The target is phosphoglucosamine mutase from Methanobacteriaceae.

Target sequence, possibly a single domain of the enzyme: MEIISKEKKPLSILIEELPSYQSQKRKVECPDNRKEEIMEKIAEATCEFEVDTKDGVKIFTEEGWVIIRPSGTEPIFRCFAEAKNEEDAKKMAEWGISLVLEQLKS

Starting binder, a nanobody numbered sequentially along its chain: QVQLQESGGGLVQPGGSLRLSCAASGSILLFPELGWYRQAPGKQRELVAAIESLGNTNYADSVKGRFTISRDNAKNTVYLQMNSLKPEDTAVYYCTADSIPRGRTYWGQGTQVTVSS

This is the structural model for those sequences.
């Protein structure tokens, strides 16, 4: 089918037409014995937003999403964010880790 | 929903200082960006200063070195320290809180700053 091969756009063009999501990661040290308490406080503080709490707190945003979760293997919290551009992903990841940092002050 | 209430405006002589405060009715930790805008008569609203979650700040060129934005998360308060005030700084100043999760900006009612001899 010649039409399929001729209309088969270069993969680079098809990739460029898809949304290009950017990701950002942050981590902060957290004693293992503080992880559950901090996770509860973050869930309470963010309960007014659209969230999923199954495996940490995942907050859905207009620009993408951010997830905050304790590590199962290291004494840290992790924060991952994805957004349409790198600046928003960075802002969201920094915001997510700032919620952990605030709880660590107490 | 957050309500923002500015205070600290007033009449001040050129070269003087004022400190604006913005009290939030809820936790300011929920806002990735907090800021101050101003609007002079007959002009469009303009950004004066912004502060992000980890403390990074951004200032309008016209106020750099004279104004300082800060935040006190425990008090749910944002501040704007204004030094070396000029007549051109005369405006209504608005506190803002940007909620990325909700895709909206919350605004205070404004406080008047007048710099005049």
């Amino acid at each position: 089918m010649e039409i399929i091969s001729k209309e088969k756009k270069p993969l680079s063009i098809l990739i460029e037409e898809l949304p290009s999501y950017q990701s950002q990661k942050r981590k902060v040290e957290c004693p293992d014995n503080r992880k559950e308490e901090i996770m509860e406080k973050i869930a309470e503080a963010t309960c007014e937003f659209e969230v999923d709490t199954k495996d940490g707190v995942k907050i859905f945003t207009e620009e993408g999403w951010v997830i905050i979760r304790p590590s199962g293997t290291e004494p840290i919290f992790r924060c991952f964010a994805e957004a349409k551009n790198e600046e928003d992903a960075k802002k969201m990841a920094e915001w997510g880790i700032s919620l952990v940092l605030e709880q660590l002050k107490s | 929903q957050v309500q923002l209430q500015e205070s600290g405006g007033g009449l001040v002589q050129p070269g003087g200082s004022l400190r604006l405060s913005c009290a939030a009715s809820g936790s300011i930790l929920l806002f990735p960006e907090l800021g101050w805008y101003r609007q002079a008569p007959g002009k469009q609203r303009e950004l004066v200063a912004a502060i992000e979650s980890l403390g990074n700040t951004n200032y309008a060129d016209s106020v750099k070195g004279r104004f300082t934005i800060s935040r006190d998360n425990a008090k749910n308060t944002v501040y704007l320290q204004m030094n070396s005030l000029k007549p051109e700084d005369t405006a209504v100043y608005y506190c803002t809180a940007d909620s990325i999760p909700r895709g909206r900006t919350y605004w205070g009612q404004g406080t008047q700053v007048t710099v005049s001899s």

All structures and binding outcomes here are computer predictions, not measurements.

Round 1 makes two substitutions in the starting binder, Leu30Ile in CDR1 and Leu54Tyr in CDR2. Leu30 rests against the target's Ala45 and Phe49, and Leu54 against its helical residues Glu94, Ile97 and Ser98. With this pair, the binder's predicted hold on the target loosens sharply. The variant cannot be placed reliably on the target, so no contacts explain the loss, and neither substitution can be singled out.

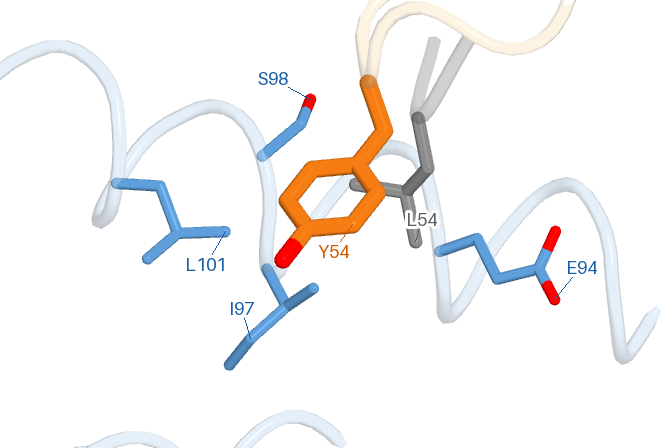
Leu54Tyr near target Glu94, Ile97 and Ser98, with the old side chain in gray, the new one in orange and target residues in blue. The close-ups each come from a single predicted structure, whose polar contacts are dashed; some don't hold up in repeat predictions, and the text doesn't count them.

Round 2 tries Pro101Val in CDR3, where the proline sits among the target's Phe49, Ile59, Thr61 and Trp95. Compared with the parent, meaning the best design so far, the computed outcome is a gain, and the substitution is carried forward. Valine keeps those neighbors and adds a main-chain hydrogen bond with target Glu62, while binder Arg102 gains a salt bridge to target Glu48. Removing the proline ring plausibly lets the loop settle better while keeping a compact nonpolar group on this largely hydrophobic patch.

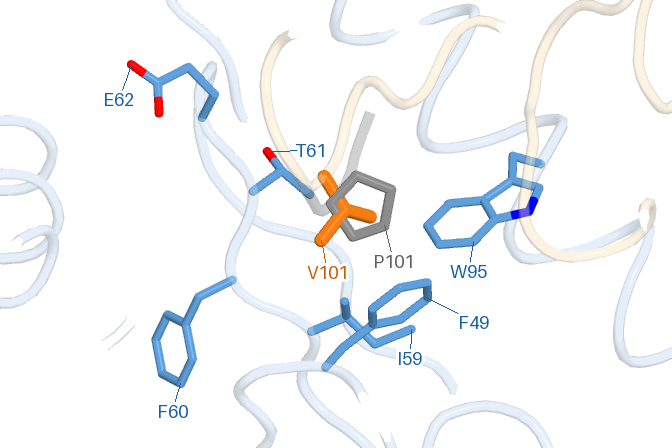
Pro101Val with target Phe49, Ile59, Thr61, Glu62 and Trp95.

Round 3 combines Phe31Leu in CDR1 with Arg102Gly in CDR3. Phe31 only grazes target Trp95, whereas Arg102 lies on target Phe49 and bonds to both the side chain and backbone of target Glu48. Built from the parent, this variant is predicted to be much the weaker binder. Neither new residue keeps a stable contact. Losing the arginine's interactions is the likelier cause, though the pairing leaves that unproven.

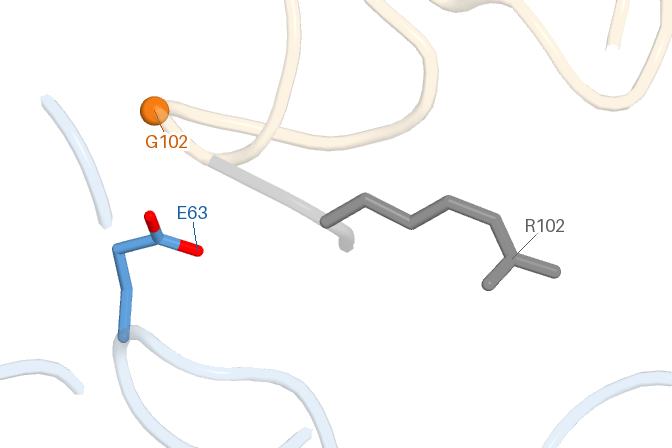
Arg102Gly near target Glu63, with the old binder superimposed on the new pose.

Round 4 tests Leu30Met, replacing a leucine that now leans on target Phe49. Versus the parent, the variant is expected to be the weaker binder. Methionine keeps Phe49 and also reaches target Ala45, so lost contact is not the explanation. Its flexible, unbranched chain may fit less snugly than leucine.

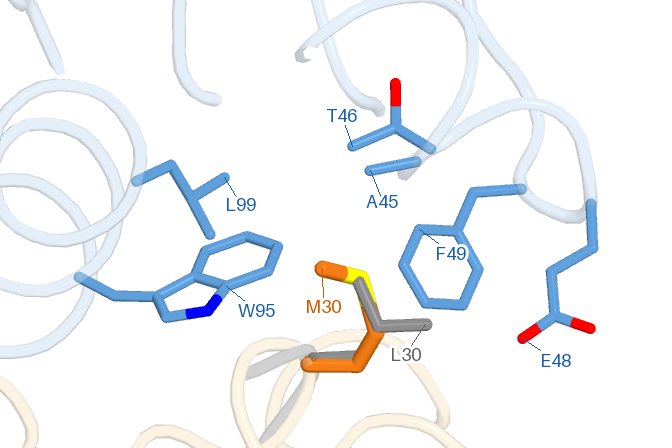
Leu30Met with target Ala45, Glu48, Phe49 and Trp95.

Round 5 makes Phe31Tyr, at a ring that just brushes target Trp95. Introduced into this binder, it is a neutral change for predicted binding and is not kept. Tyrosine makes the same glancing contact, suggesting that its hydroxyl finds nothing useful to do.

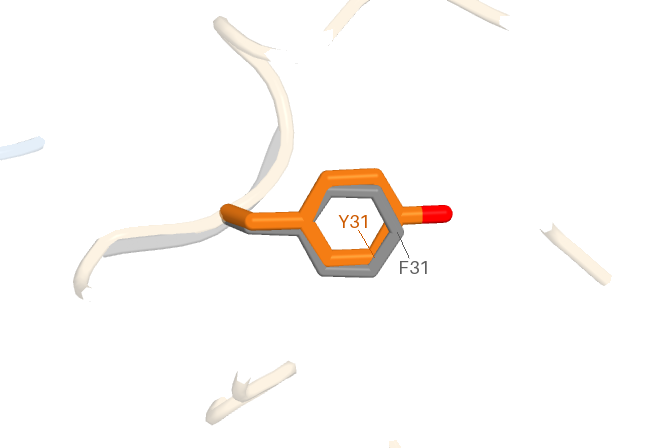
Phe31Tyr, with no target residue near enough to draw.

Round 6 pairs Glu33Arg in CDR1 with Gly103Arg in CDR3. Glu33 forms a salt bridge with target Lys91, and Gly103 lies at the edge of target Glu62. With both substitutions, the modelled hold tightens, and the variant becomes the parent. Arg33 has no lasting contact, but Arg103 makes a backbone hydrogen bond to Glu62 and salt bridges to target Glu63 and Asp88. A positive charge in this acidic patch probably outweighs the lost Lys91 bridge, although neither substitution is tested alone.

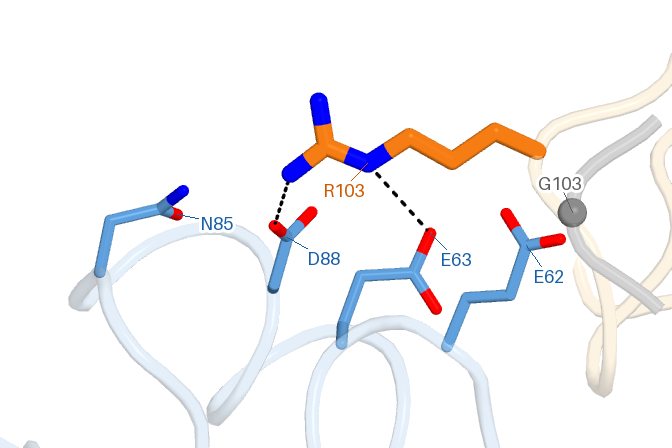
Gly103Arg with target Glu62, Glu63, Asn85 and Asp88.

Round 7 makes Asn56Thr at a CDR2 position with no consistent target contact. The predicted outcome relative to the parent is a wash, and asparagine stays. Threonine does not engage the target either, which likely explains the indifference.

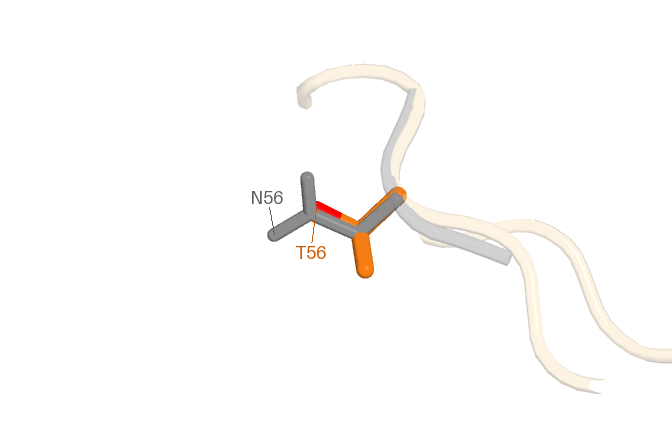
Asn56Thr, with no target residue within drawing range.

Round 8 joins Leu30Phe to Ile100Thr. Leu30 touches the target's Glu48 and Phe49, while Ile100 in CDR3 nestles against its Phe49, Met92 and Trp95. The variant made from the parent is, by prediction, a far weaker binder. No dependable pose emerges to show why. Added bulk at position 30 and reduced hydrophobic surface at position 100 could each contribute.

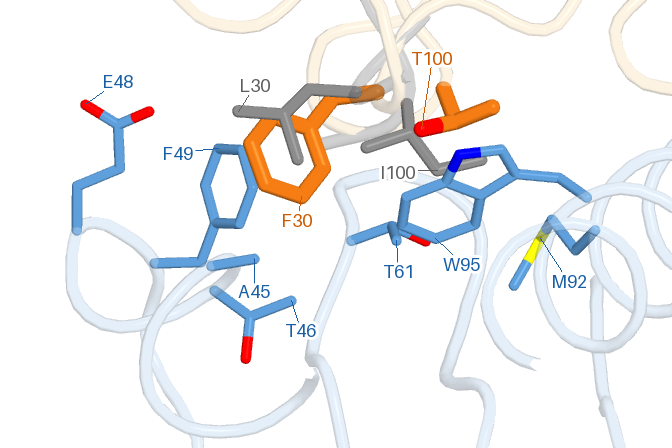
Leu30Phe and Ile100Thr with target Glu48, Phe49, Met92 and Trp95.

Round 9 tries Leu30Arg with Leu54Val. Leu30 lies against target Glu48 and Phe49, and Leu54 spans target Glu94, Ile97 and Ser98. Against the parent, this variant is expected to bind far more weakly. Arg30 stays on Phe49 and forms a salt bridge with Glu48, but Val54 reaches only Glu94. Valine may be too short to cover the helix, arginine may be a poor substitute for leucine's packing, or both.

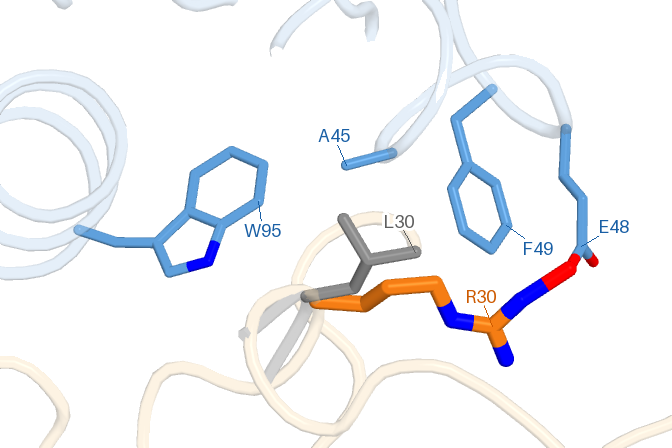
Leu30Arg with target Ala45, Glu48, Phe49 and Trp95, the old binder overlaid on the new pose.

Round 10 tests Ile100Gln, replacing a side chain that contacts target Phe49, Met92 and Trp95. In this binder, the substitution is a large setback for predicted binding. Glutamine retains only Met92, and binder Arg102 loses its interactions with target Glu62. A polar amide seems ill suited to a surface of aromatic rings and methionine, where it would give up water for little return.

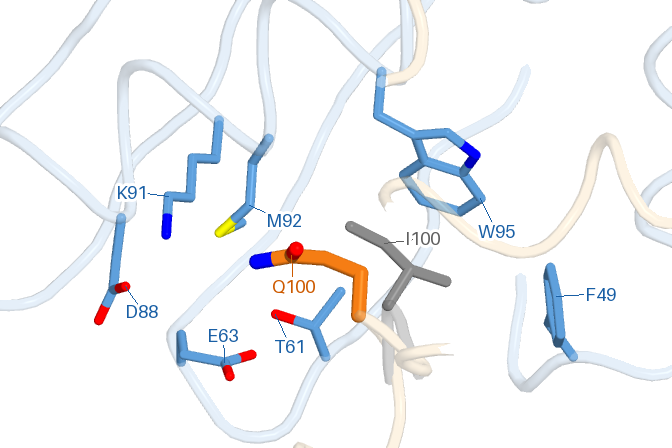
Ile100Gln with target Phe49, Lys91, Met92 and Trp95.

Round 11 combines Asp98Ser and Val101Pro in CDR3. Asp98 has no regular partner on the target, while Val101 touches target Phe49 and shares a main-chain hydrogen bond with target Glu62. With these substitutions, the computed hold loosens greatly. Ser98 also stays out of contact. Pro101 meets target Phe49, Thr61 and Trp95 but lacks the hydrogen bond, and binder Ile100 slips off Phe49 and Trp95. Proline may be reshaping the loop, though an indirect effect of Ser98 is also possible.

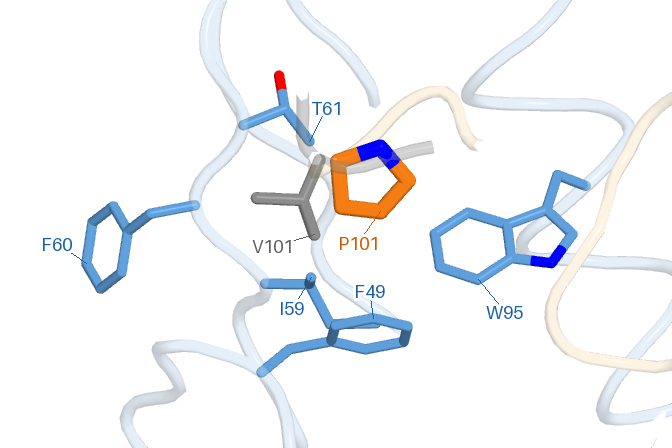
Val101Pro with target Phe49, Ile59, Thr61 and Trp95.

Round 12 pairs Ile100Phe with Arg103Gly. Ile100 sits on the target's Phe49, Met92 and Trp95, and Arg103 engages its Glu62, Glu63 and Asp88. With the parent as reference, the predicted outcome is a loss. Phe100 contacts target Thr61, Lys91, Met92 and Trp95 and bonds to Glu62 through the main chain, but Gly103 merely skims Glu62. The missing salt bridges are a plausible cause, and the phenylalanine's own effect cannot be separated out.

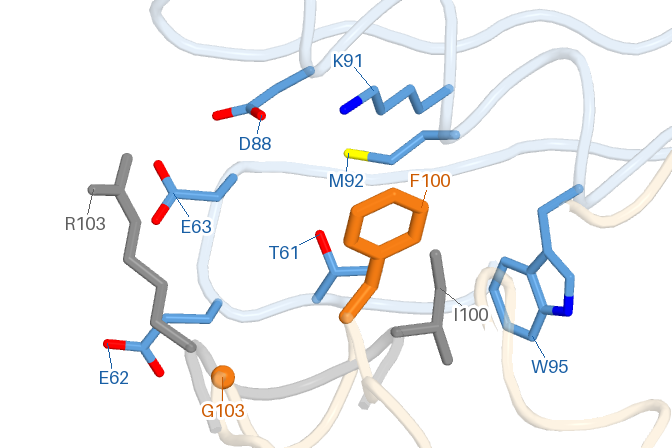
Ile100Phe and Arg103Gly with target Glu62, Glu63, Asp88, Met92 and Trp95.

Round 13 makes Leu30Phe alone, at the leucine beside target Glu48 and Phe49. Derived from the same parent, this variant is modelled as much the weaker binder. The ring touches target Ala45 and Phe49, while binder Ile100 loses Phe49 and binder Arg102 loses its salt bridge to target Glu62. Extra bulk here appears to disturb the seating of CDR3, and could have been enough to cause the loss in round 8.

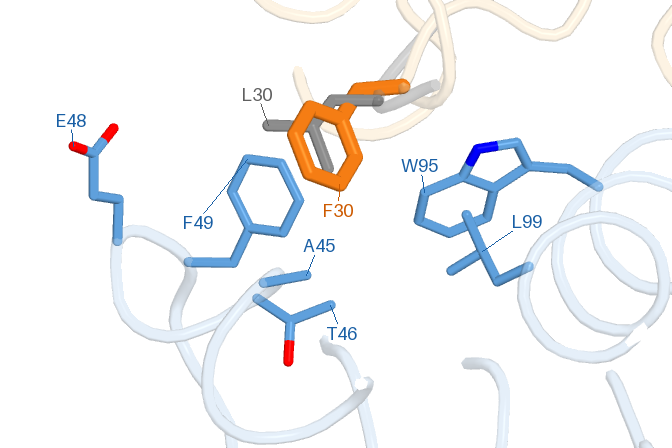
Leu30Phe with target Ala45, Glu48, Phe49 and Trp95.

Round 14 makes Val101Pro alone, removing the valine that touches target Phe49 and bonds to the backbone of target Glu62. Next to the parent, the variant is expected to be a far weaker binder. Proline contacts target Phe49, Thr61 and Trp95, and this time a main-chain bond with Glu62 survives, so that bond alone cannot explain valine's advantage. Binder Ile100 loses Phe49 and binder Arg102 loses Glu62, which suggests that proline's restricted backbone misplaces its neighbors.

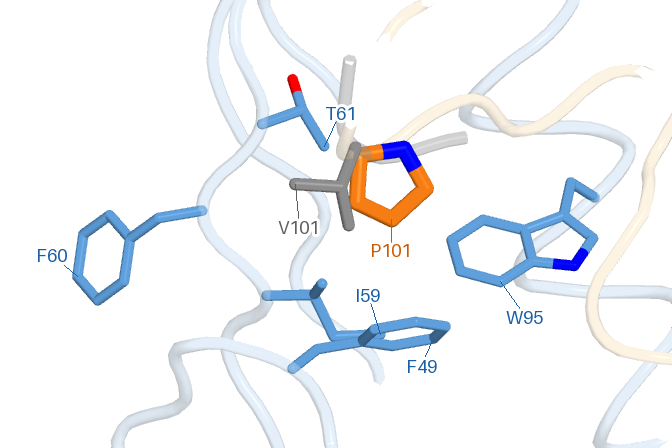
Val101Pro beside target Phe49, Ile59, Phe60, Thr61 and Trp95.

Round 15 tries Pro32Asn in CDR1, where the proline rests on target Lys91 and Trp95. Introduced into the parent, it is an improvement for predicted binding and is carried forward. Asn32 touches only Trp95, but CDR3 shifts. Binder Ile100 trades target Phe49 and Trp95 for Asp88 and Lys91, and binder Val101 gains target Ile59 while losing its bond to target Glu62. These exchanges do not clearly explain the gain, though a less constrained CDR1 may let both loops settle.

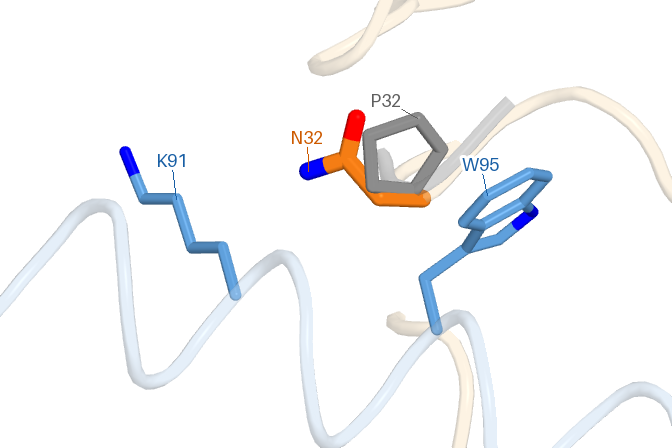
Pro32Asn with target Lys91 and Trp95.

Round 16 combines Leu54Val and Val101Asn. Leu54 touches the target's Glu94 and Ser98, and Val101 sits among its Phe49, Ile59, Thr61 and Trp95. With this pair, the predicted hold becomes much looser. Val54 again reaches only Glu94. Asn101 hydrogen bonds to the backbone of target Glu62 but keeps only Phe49 of valine's neighbors. Polar bonds apparently fail to make up for lost nonpolar packing, although the share of each substitution is unknown.

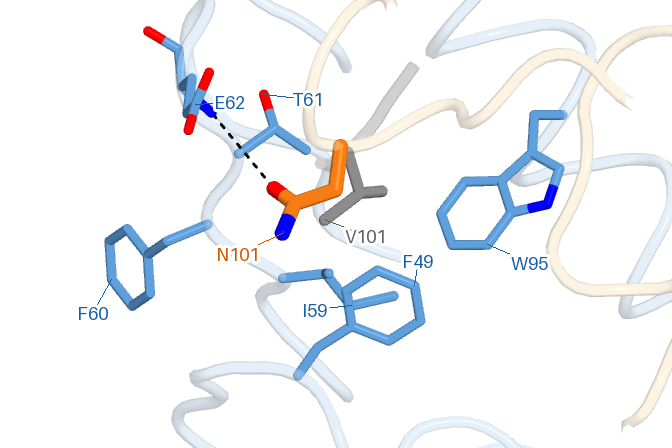
Val101Asn with target Phe49, Ile59, Thr61, Glu62 and Trp95.

Round 17 tests Val101Trp in the same cluster of target Phe49, Ile59, Thr61 and Trp95. Relative to the parent, the computed outcome is a loss. Tryptophan keeps all of these and extends to target Val66 and Met92, so the contacts alone do not account for the result. Fitting so large a ring may bring crowding or strain.

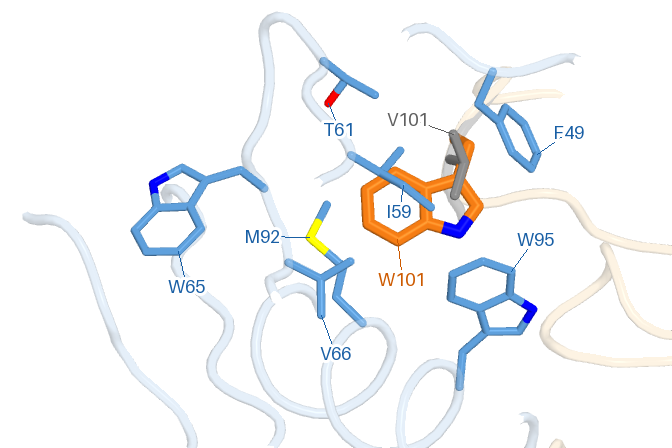
Val101Trp with target Phe49, Ile59, Thr61, Val66, Met92 and Trp95.

Round 18 puts Val101Pro into the parent that carries Asn32, where valine contacts target Phe49, Ile59, Thr61 and Trp95. The resulting variant is predicted to be much the weaker binder. Proline loses Ile59, and binder Ile100 and Arg103 both leave target Asp88, with Arg103 pairing with target Glu62 instead. Again, the ring seems to alter how the rest of CDR3 lies.

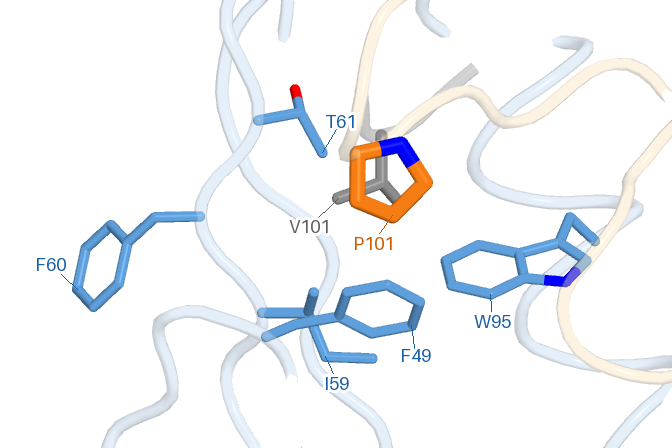
Val101Pro among target Phe49, Ile59, Thr61 and Trp95.

The best design is the one from round 15. It carries Pro32Asn, Glu33Arg, Pro101Val and Gly103Arg, has a confidently modelled interface, and is predicted to bind far better than the starting nanobody.

Its sequence: QVQLQESGGGLVQPGGSLRLSCAASGSILLFNRLGWYRQAPGKQRELVAAIESLGNTNYADSVKGRFTISRDNAKNTVYLQMNSLKPEDTAVYYCTADSIVRRRTYWGQGTQVTVSS

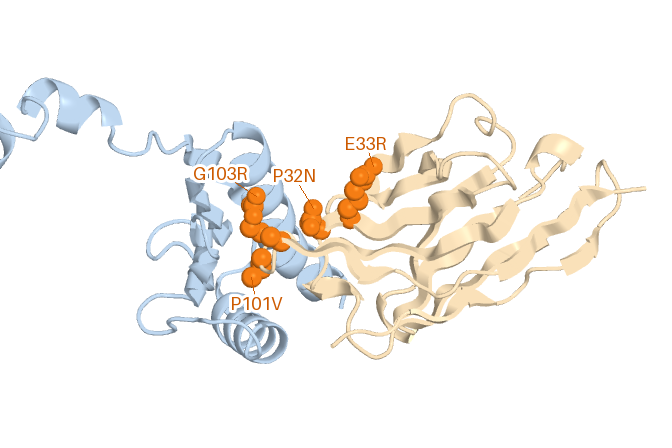
The whole final complex, with the target in pale blue, the binder in pale orange and side chains that differ from the start as orange spheres.

The predictions favor a binder that covers the target's surface around Phe49, Met92 and Trp95 with moderately sized aliphatic side chains. Valine is the best residue tried at binder position 101, isoleucine is preferred to glutamine at 100, and leucine beats methionine and phenylalanine at 30. Leucine at 54, against the target helix bearing Glu94 and Ser98, is worth keeping, although its replacements are tested only in pairs.

Around this core, the predictions favor arginines facing the target's acids, with binder Arg102 at Glu48 and binder Arg103 at Glu63 and Asp88, again on evidence from paired substitutions. Asparagine is preferred to proline at binder position 32, while conservative changes at 31 and 56 make little difference. Binder Leu29 and Ser53 contact target Trp95, and binder Leu29 and Asn73 contact target Glu102, but alternatives there are untested. The choices to avoid are proline at 101, a polar side chain at 100 and possibly at 101, and large aromatic rings at 30 or 101, even when they touch more of the target.